The target is a DUF1642 domain-containing protein from Homburgvirus.

Target sequence: MKHKVGDRVELIWYEVIREVIIVEELPKGEYVVEFVHDGERETIHEAGIMETGTITKLASEELVKLPTYMEDWLEFGDRQGYDLVDLFNYYNSNMSKEVEGWILNSETNQYKLAMAWLCGYVVEEEEL

Starting minibinder: GPRNLSKAQKLRMVHKLQRRADALERAIDAAIAAAGTDELYRLRAHVRQLKEILDFLEDFVNQ

Folding the sequences together gives this model.
Amino acid sequence: MKHKVGDRVELIWYEVIREVIIVEELPKGEYVVEFVHDGERETIHEAGIMETGTITKLASEELVKLPTYMEDWLEFGDRQGYDLVDLFNYYNSNMSKEVEGWILNSETNQYKLAMAWLCGYVVEEEEL
Amino acid sequence: GPRNLSKAQKLRMVHKLQRRADALERAIDAAIAAAGTDELYRLRAHVRQLKEILDFLEDFVNQ
Repeated sequence: MKHKVGDRVELIWYEVIREVIIVEELPKGEYVVEFVHDGERETIHEAGIMETGTITKLASEELVKLPTYMEDWLEFGDRQGYDLVDLFNYYNSNMSKEVEGWILNSETNQYKLAMAWLCGYVVEEEEL
Repeated sequence: GPRNLSKAQKLRMVHKLQRRADALERAIDAAIAAAGTDELYRLRAHVRQLKEILDFLEDFVNQ
């Protein structure tokens, strides 16, 4: 996920959703952000940054959309008797690098996986 | 597809996972106390993130 200086985004900070503004882009997917509520600055990895409203949208009853390779992972997990702890285990040799990247590089995707596991999902249509 | 689970079934699943994640974190804390490694600290952070997600699921089911 790519962000620009000036973007207003959210992150979970000590169990609280905080609104922040991107103030500097750093190498290796890191950003300096400024907290709106107190003006403090921190360095945050892009994986922890969420688009504003993400948690609220996930709490709706609309089914999450997953790419085909995540459907494959969930179906494999069902056949193996995996629960959500198992599905997040990136040390599992059956987890492809594509699945691992999708999970580890986005907290939003981690929440999507959890919602899909509990409530179901639809598969994103691929462009042909 | 969507799962056809009752609210009570969903809560039982989430609570079972919370207990499993709690047990994992306790085991990781004990291993860290014995000989902490970068890998063990990363694993603890991963389990803590999973616990945050499980709290979200519990709130969602109770709404």

Every structure and outcome here comes from prediction, not from measurement.

What does R3L/H46P/Q49F do to the starting binder?

Result: It ranks far worse, with no reliable binding pose. The original Arg3 and His46 hydrogen-bond to the target backbone at Trp117 and Phe88, and Gln49 to target Gln110. The replacements cannot make these side-chain bonds, and proline may also disrupt the binder's second helix.

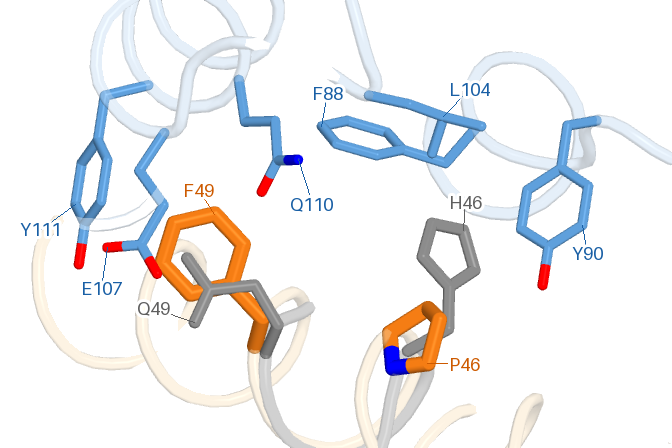
Q49F and H46P overlaid on the earlier pose near target Phe88, Tyr90 and Gln110, with old side chains gray, new ones orange and target residues blue. Here and below, any dashes link polar atoms that lie close in one sampled model; the discussion ignores those that don't recur across predictions.

How does R20F/E39L compare with the start?

Result: Predicted affinity falls sharply, and the pose becomes uncertain. Arg20, on the binder's first helix, forms salt bridges with target Asp83 and Asp86, while its Glu39 hydrogen-bonds to target Tyr91. Hydrophobic replacements supply neither interaction.

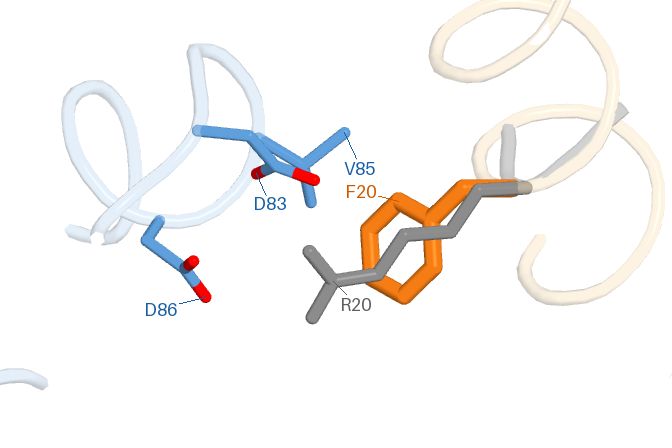
R20F overlaid on the earlier pose, by target Asp83, Val85 and Asp86.

What about L17F/R20M?

Result: The variant scores far below the start and has no dependable pose. Methionine lacks the charge that pairs with the target's aspartates, and phenylalanine may crowd the spot where binder Leu17 meets target Leu84, Val85 and Trp117.

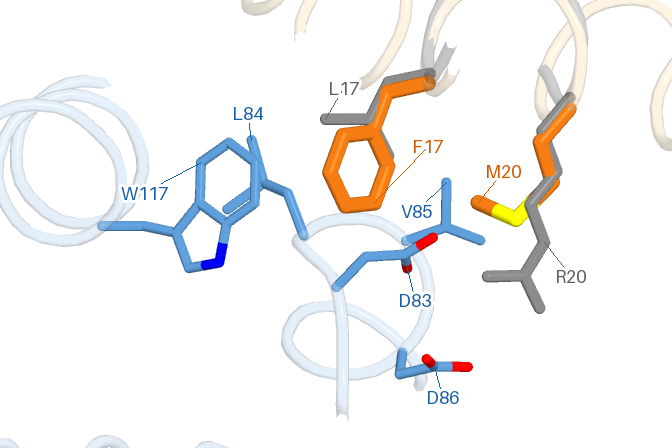
L17F/R20M overlaid on the earlier pose, by target Asp83, Asp86 and Trp117.

Where does G1S/Y41R/D55E land?

Result: It ranks better and becomes the incumbent, the design on which later steps build. The contacts do not explain why. Binder position 1 merely shifts from brushing target Gly120 and Tyr121 to brushing Asp78, and positions 41 and 55 make no consistent contact before or after.

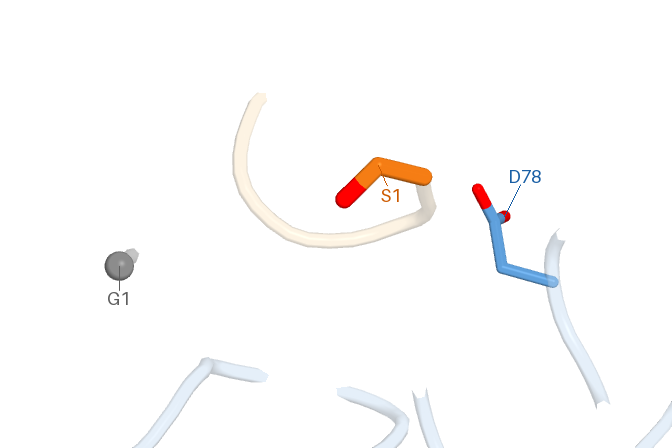
G1S near target Asp78, with the old binder overlaid on the new pose.

What follows from R3L/A45N?

Result: The pair is predicted to be strongly deleterious. In the binder's opening loop, Leu3 rests against target Cys119, which arginine only grazed here, and position 45 remains out of steady contact. Binder Glu55 now lies near target Glu15, a possible repulsion, but the size of the drop is unexplained.

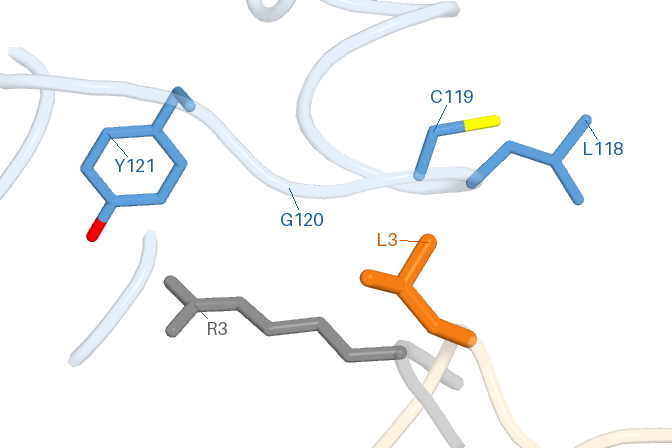
R3L beside target Leu118, Cys119 and Gly120.

How does Q49F/I53M/Q63E fare?

Result: It ranks far below the incumbent, without a convincing pose. Binder Gln49 lies against target Glu107, and Ile53 against Phe88, Gln110 and Tyr111, so an aromatic ring and a flexible methionine may fit poorly. The binder's terminal Gln63 had little contact to lose.

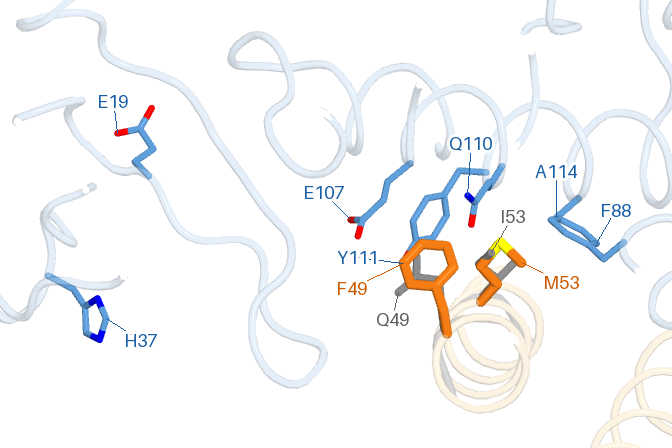
I53M and Q49F near target Phe88, Glu107, Gln110 and Tyr111.

What happens with E52R/F56Y?

Result: Predicted affinity drops steeply. Binder Arg52 gives up glutamate's contact with target Val36 and only skims Glu15, forming no salt bridge. Binder Tyr56 still meets target Ile55, Tyr111 and Met115 and hydrogen-bonds to the Ala59 backbone, though its hydroxyl may be costly in such hydrophobic surroundings.

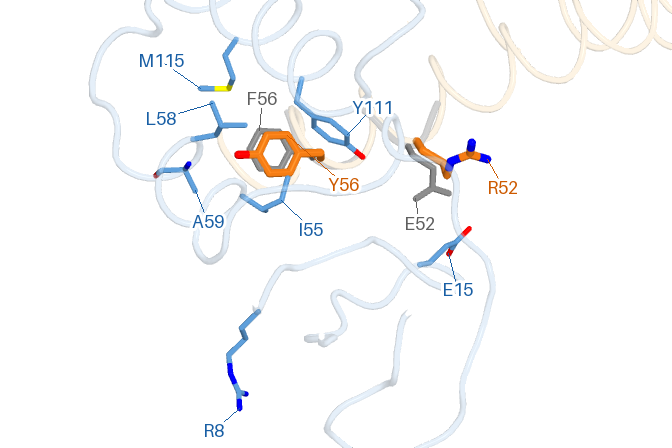
F56Y and E52R near target Glu15, Ala59, Tyr111 and Met115.

What is the effect of R3Y/L57F?

Result: The design scores far below the incumbent, and its placement is unresolved. Binder Leu57 nestles against target Ala114, Met115 and Leu118, where a rigid ring may be too large. The accompanying loss of Arg3 could also contribute.

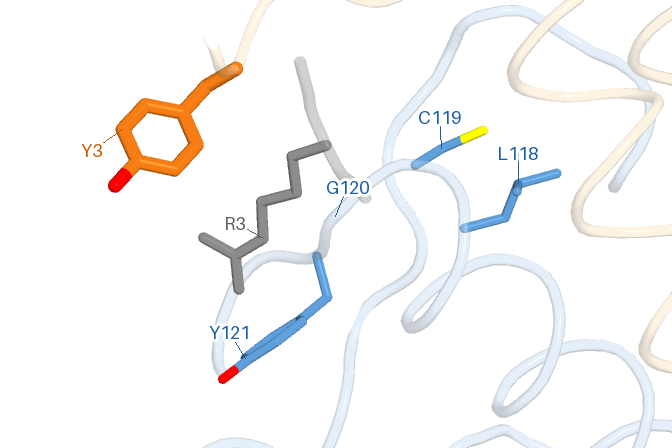
R3Y overlaid on the earlier pose, by target Leu118 through Tyr121.

How does L43W/I53V rank?

Result: Predicted affinity rises, and both mutations carry forward. Binder Leu43 reached only target Tyr91, whereas tryptophan spreads across the loop of Asn89, Tyr90 and Tyr91. Binder Val53 keeps isoleucine's partners. The broader aromatic surface is a plausible cause, though it is not tested alone.

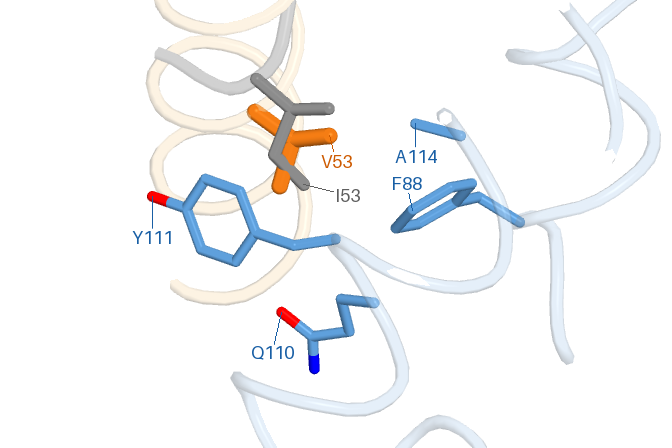
I53V beside target Phe88, Gln110 and Tyr111.

What does R20Q/R42H/E55L bring?

Result: It ranks far worse. Binder His42 gains a hydrogen bond to target Tyr90, and Leu55 removes the like-charge pairing with target Glu15. Neutral Gln20, however, loses both salt bridges, which probably outweighs those changes.

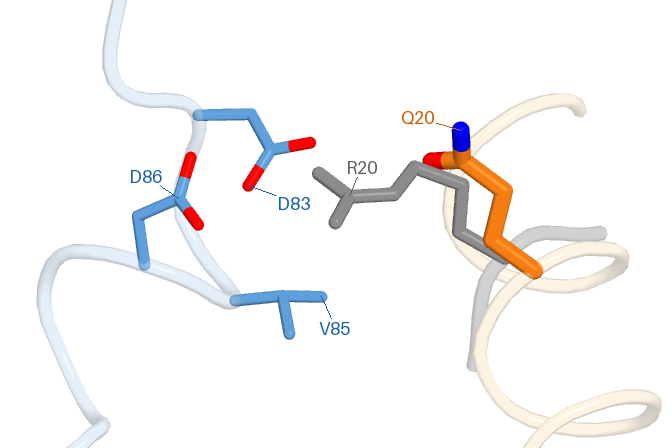
R20Q near target Asp83, Val85 and Asp86.

And R42K/Q49Y/E55F?

Result: These mutations together are predicted to be highly deleterious. Binder Tyr49 stays against target Glu107 but loses glutamine's hydrogen bond to Gln110, and binder Val53 slips off target Phe88. The larger ring may disturb the local fit. The binder's Lys42 remains peripheral, while its Phe55 leans on target Glu15.

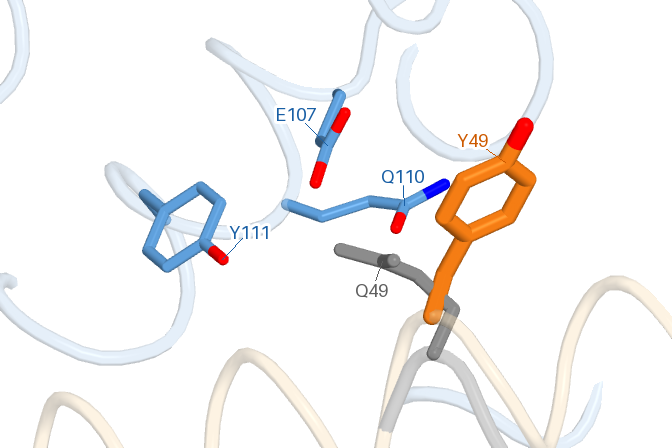
Q49Y beside target Glu107, Gln110 and Tyr111.

Where does R20Y/W43R leave the binder?

Result: It scores far below the incumbent, with no trustworthy pose. The swap removes both the charge facing target Asp83 and Asp86 and the ring covering Asn89 through Tyr91. Each patch seems to receive chemistry better suited to the other.

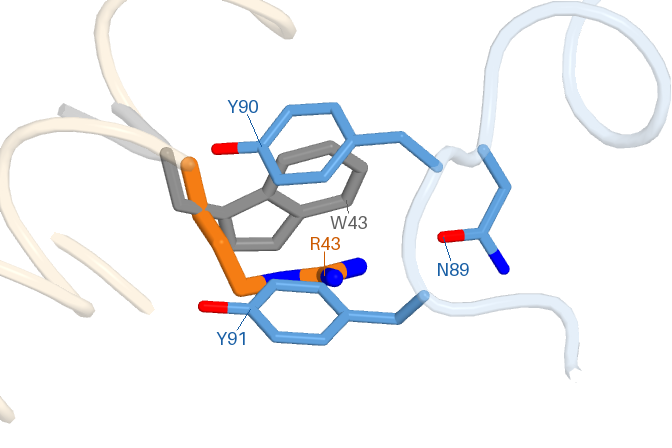
W43R overlaid on the earlier pose, by target Asn89, Tyr90 and Tyr91.

What comes of S1H/F56L?

Result: The variant ranks worse. Binder His1 adds hydrogen bonds to target Glu71 and the Tyr121 backbone. Binder Leu56, though, loses phenylalanine's contacts with target Ile55, Leu58, Ala59 and Met115, suggesting that it underfills this hydrophobic patch.

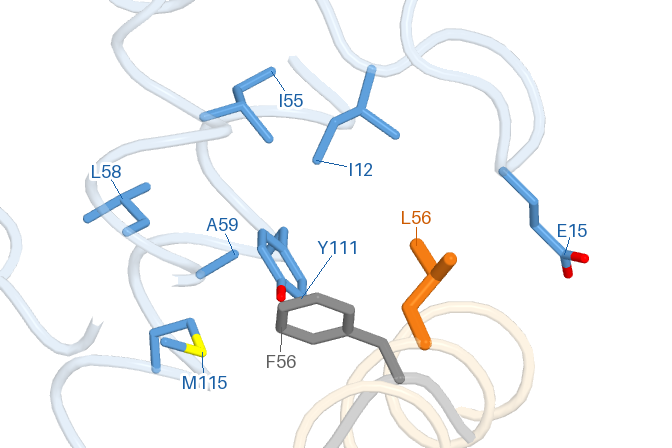
F56L near target Ile55, Leu58, Tyr111 and Met115.

How does P2R/R3L/F60N turn out?

Result: Predicted affinity falls a long way, and no clear pose emerges. The incumbent's Pro2 sits on target Trp117 and Leu118, its Arg3 bonds to the Ala116 backbone, and its Phe60 covers Ala59, Met115, Leu118 and Cys119. Small, polar asparagine is an unlikely substitute for that ring, but any of the three losses could matter.

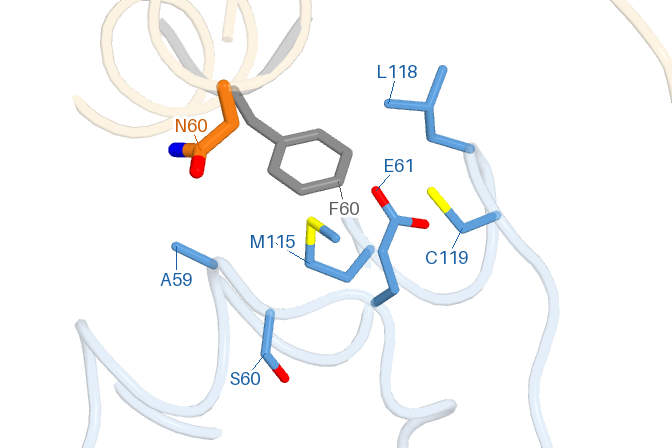
F60N overlaid on the earlier pose, by target Ala59, Met115 and Cys119.

What does K10A/R20M do?

Result: It ranks far worse and cannot be placed with confidence. Alanine lacks the long chain that binder Lys10 lays against target Leu118, and methionine again removes the positive charge facing the target's aspartates.

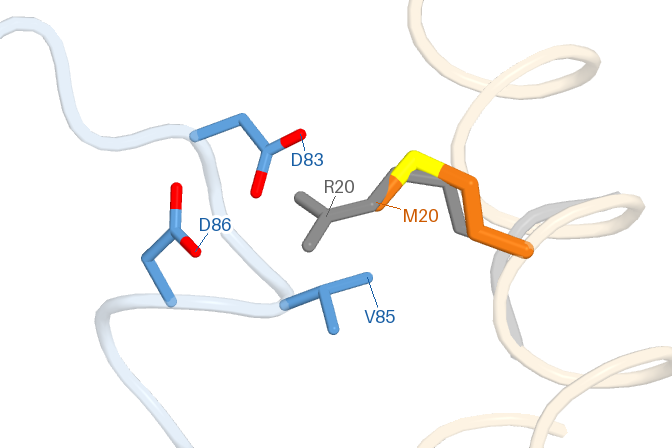
R20M overlaid on the earlier pose, by target Asp83, Val85 and Asp86.

How does R42Q/F60Y compare?

Result: The pair scores below the incumbent. Binder position 42 still only brushes the target. Binder Tyr60 keeps target Ala59, Met115 and Cys119 but loses Leu118, perhaps because accommodating the hydroxyl shifts the ring.

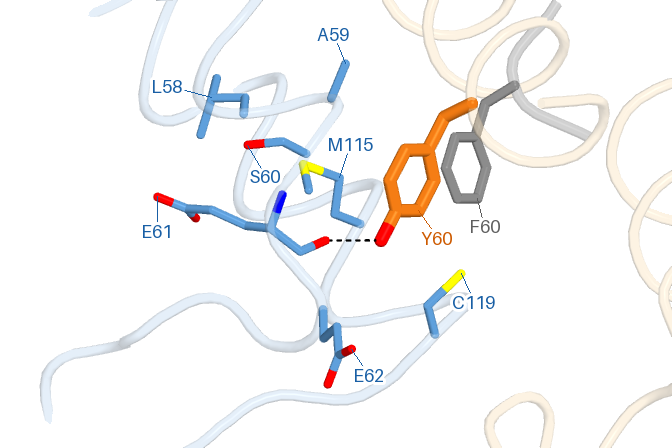
F60Y near target Ala59, Met115 and Cys119.

What happens with R20G/L50I/V53I?

Result: The combination is predicted to be severely deleterious. Binder Ile50 retains target Val85 and Phe88, while Ile53 loses Phe88. Binder Gly20 makes no steady contact, so the missing salt bridges are the likeliest cause, with glycine possibly loosening the helix too.

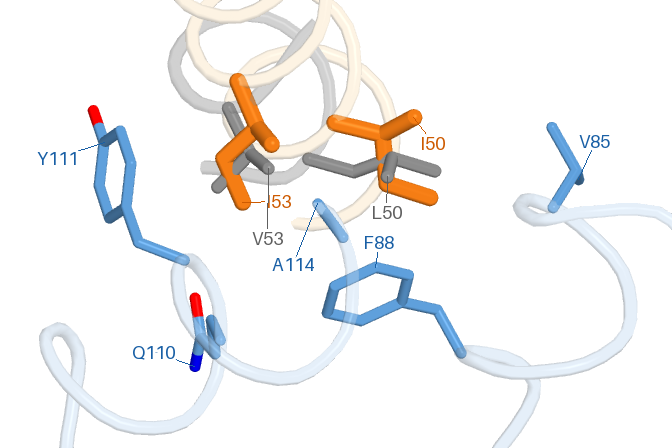
V53I and L50I near target Val85, Phe88 and Tyr111.

Where does L17A/V53I rank?

Result: It scores above the incumbent and replaces it. Binder Ala17 only grazes target Asp83, Val85 and Trp117, where leucine packed firmly, and the restored Ile53 has the same partners as valine. The binder's opening loop rearranges: Ser1 bonds to the target's Tyr121 backbone, and Arg3 gains a salt bridge with target Asp78. A smaller residue at 17 may let the binder settle differently, although neither mutation is isolated.

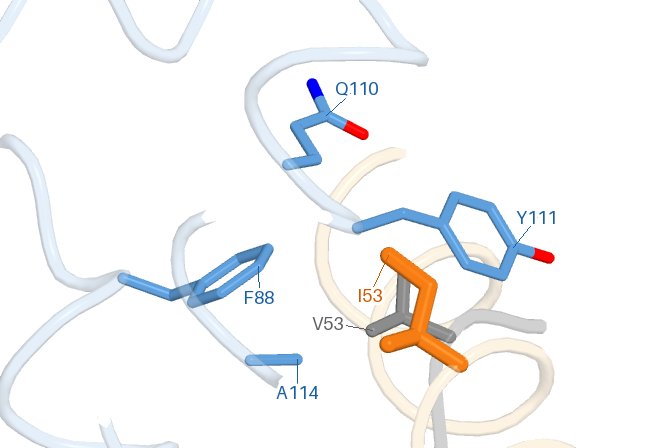
V53I beside target Phe88, Gln110 and Tyr111.

The best design overall carries G1S/L17A/Y41R/L43W/D55E. It ranks far better than the start, and its interface is predicted with confidence.

Final minibinder: SPRNLSKAQKLRMVHKAQRRADALERAIDAAIAAAGTDELRRWRAHVRQLKEILEFLEDFVNQ

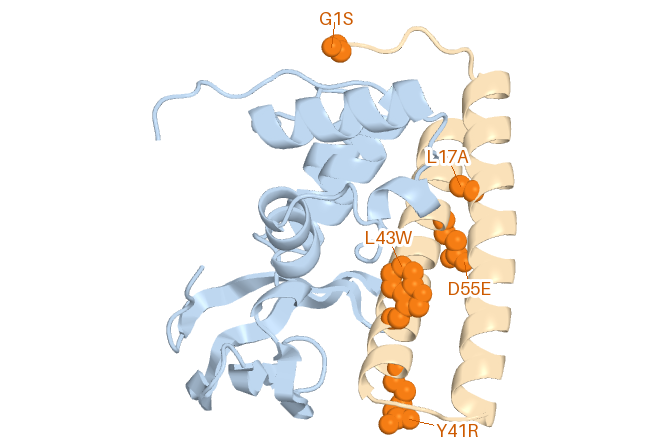
The final complex, with the target pale blue, the binder pale orange and side chains that differ from the start as orange spheres.

So what does this target want? The predictions favor a hydrophobic face on the binder's second helix. Leu50 and Ile53 meet target Phe88, with valine also accommodated at 53, while Phe56, Leu57 and Phe60 gather around target Met115. Large, aromatic Trp43 suits the target's Asn89 to Tyr91 loop. On the binder's first helix, Lys10, Met13 and Val14 cover target Leu118, and position 17 can be small.

Around this core, the predictions favor specific polar partners. Binder Arg20 pairs with target Asp83 and Asp86, and binder Arg3 with target Asp78 and the backbone near Trp117. Every variant that replaces either arginine ranks far worse, though always alongside other mutations. The binder's Glu39, His46 and Gln49 add hydrogen bonds to target Tyr91, the Phe88 backbone and Glu107, respectively.

With the same caution about combined mutations, the predictions favor avoiding neutral residues at binder positions 3 and 20, proline at 46, aromatic rings at 17, 49 and 57, and smaller or more polar replacements for Phe56 and Phe60.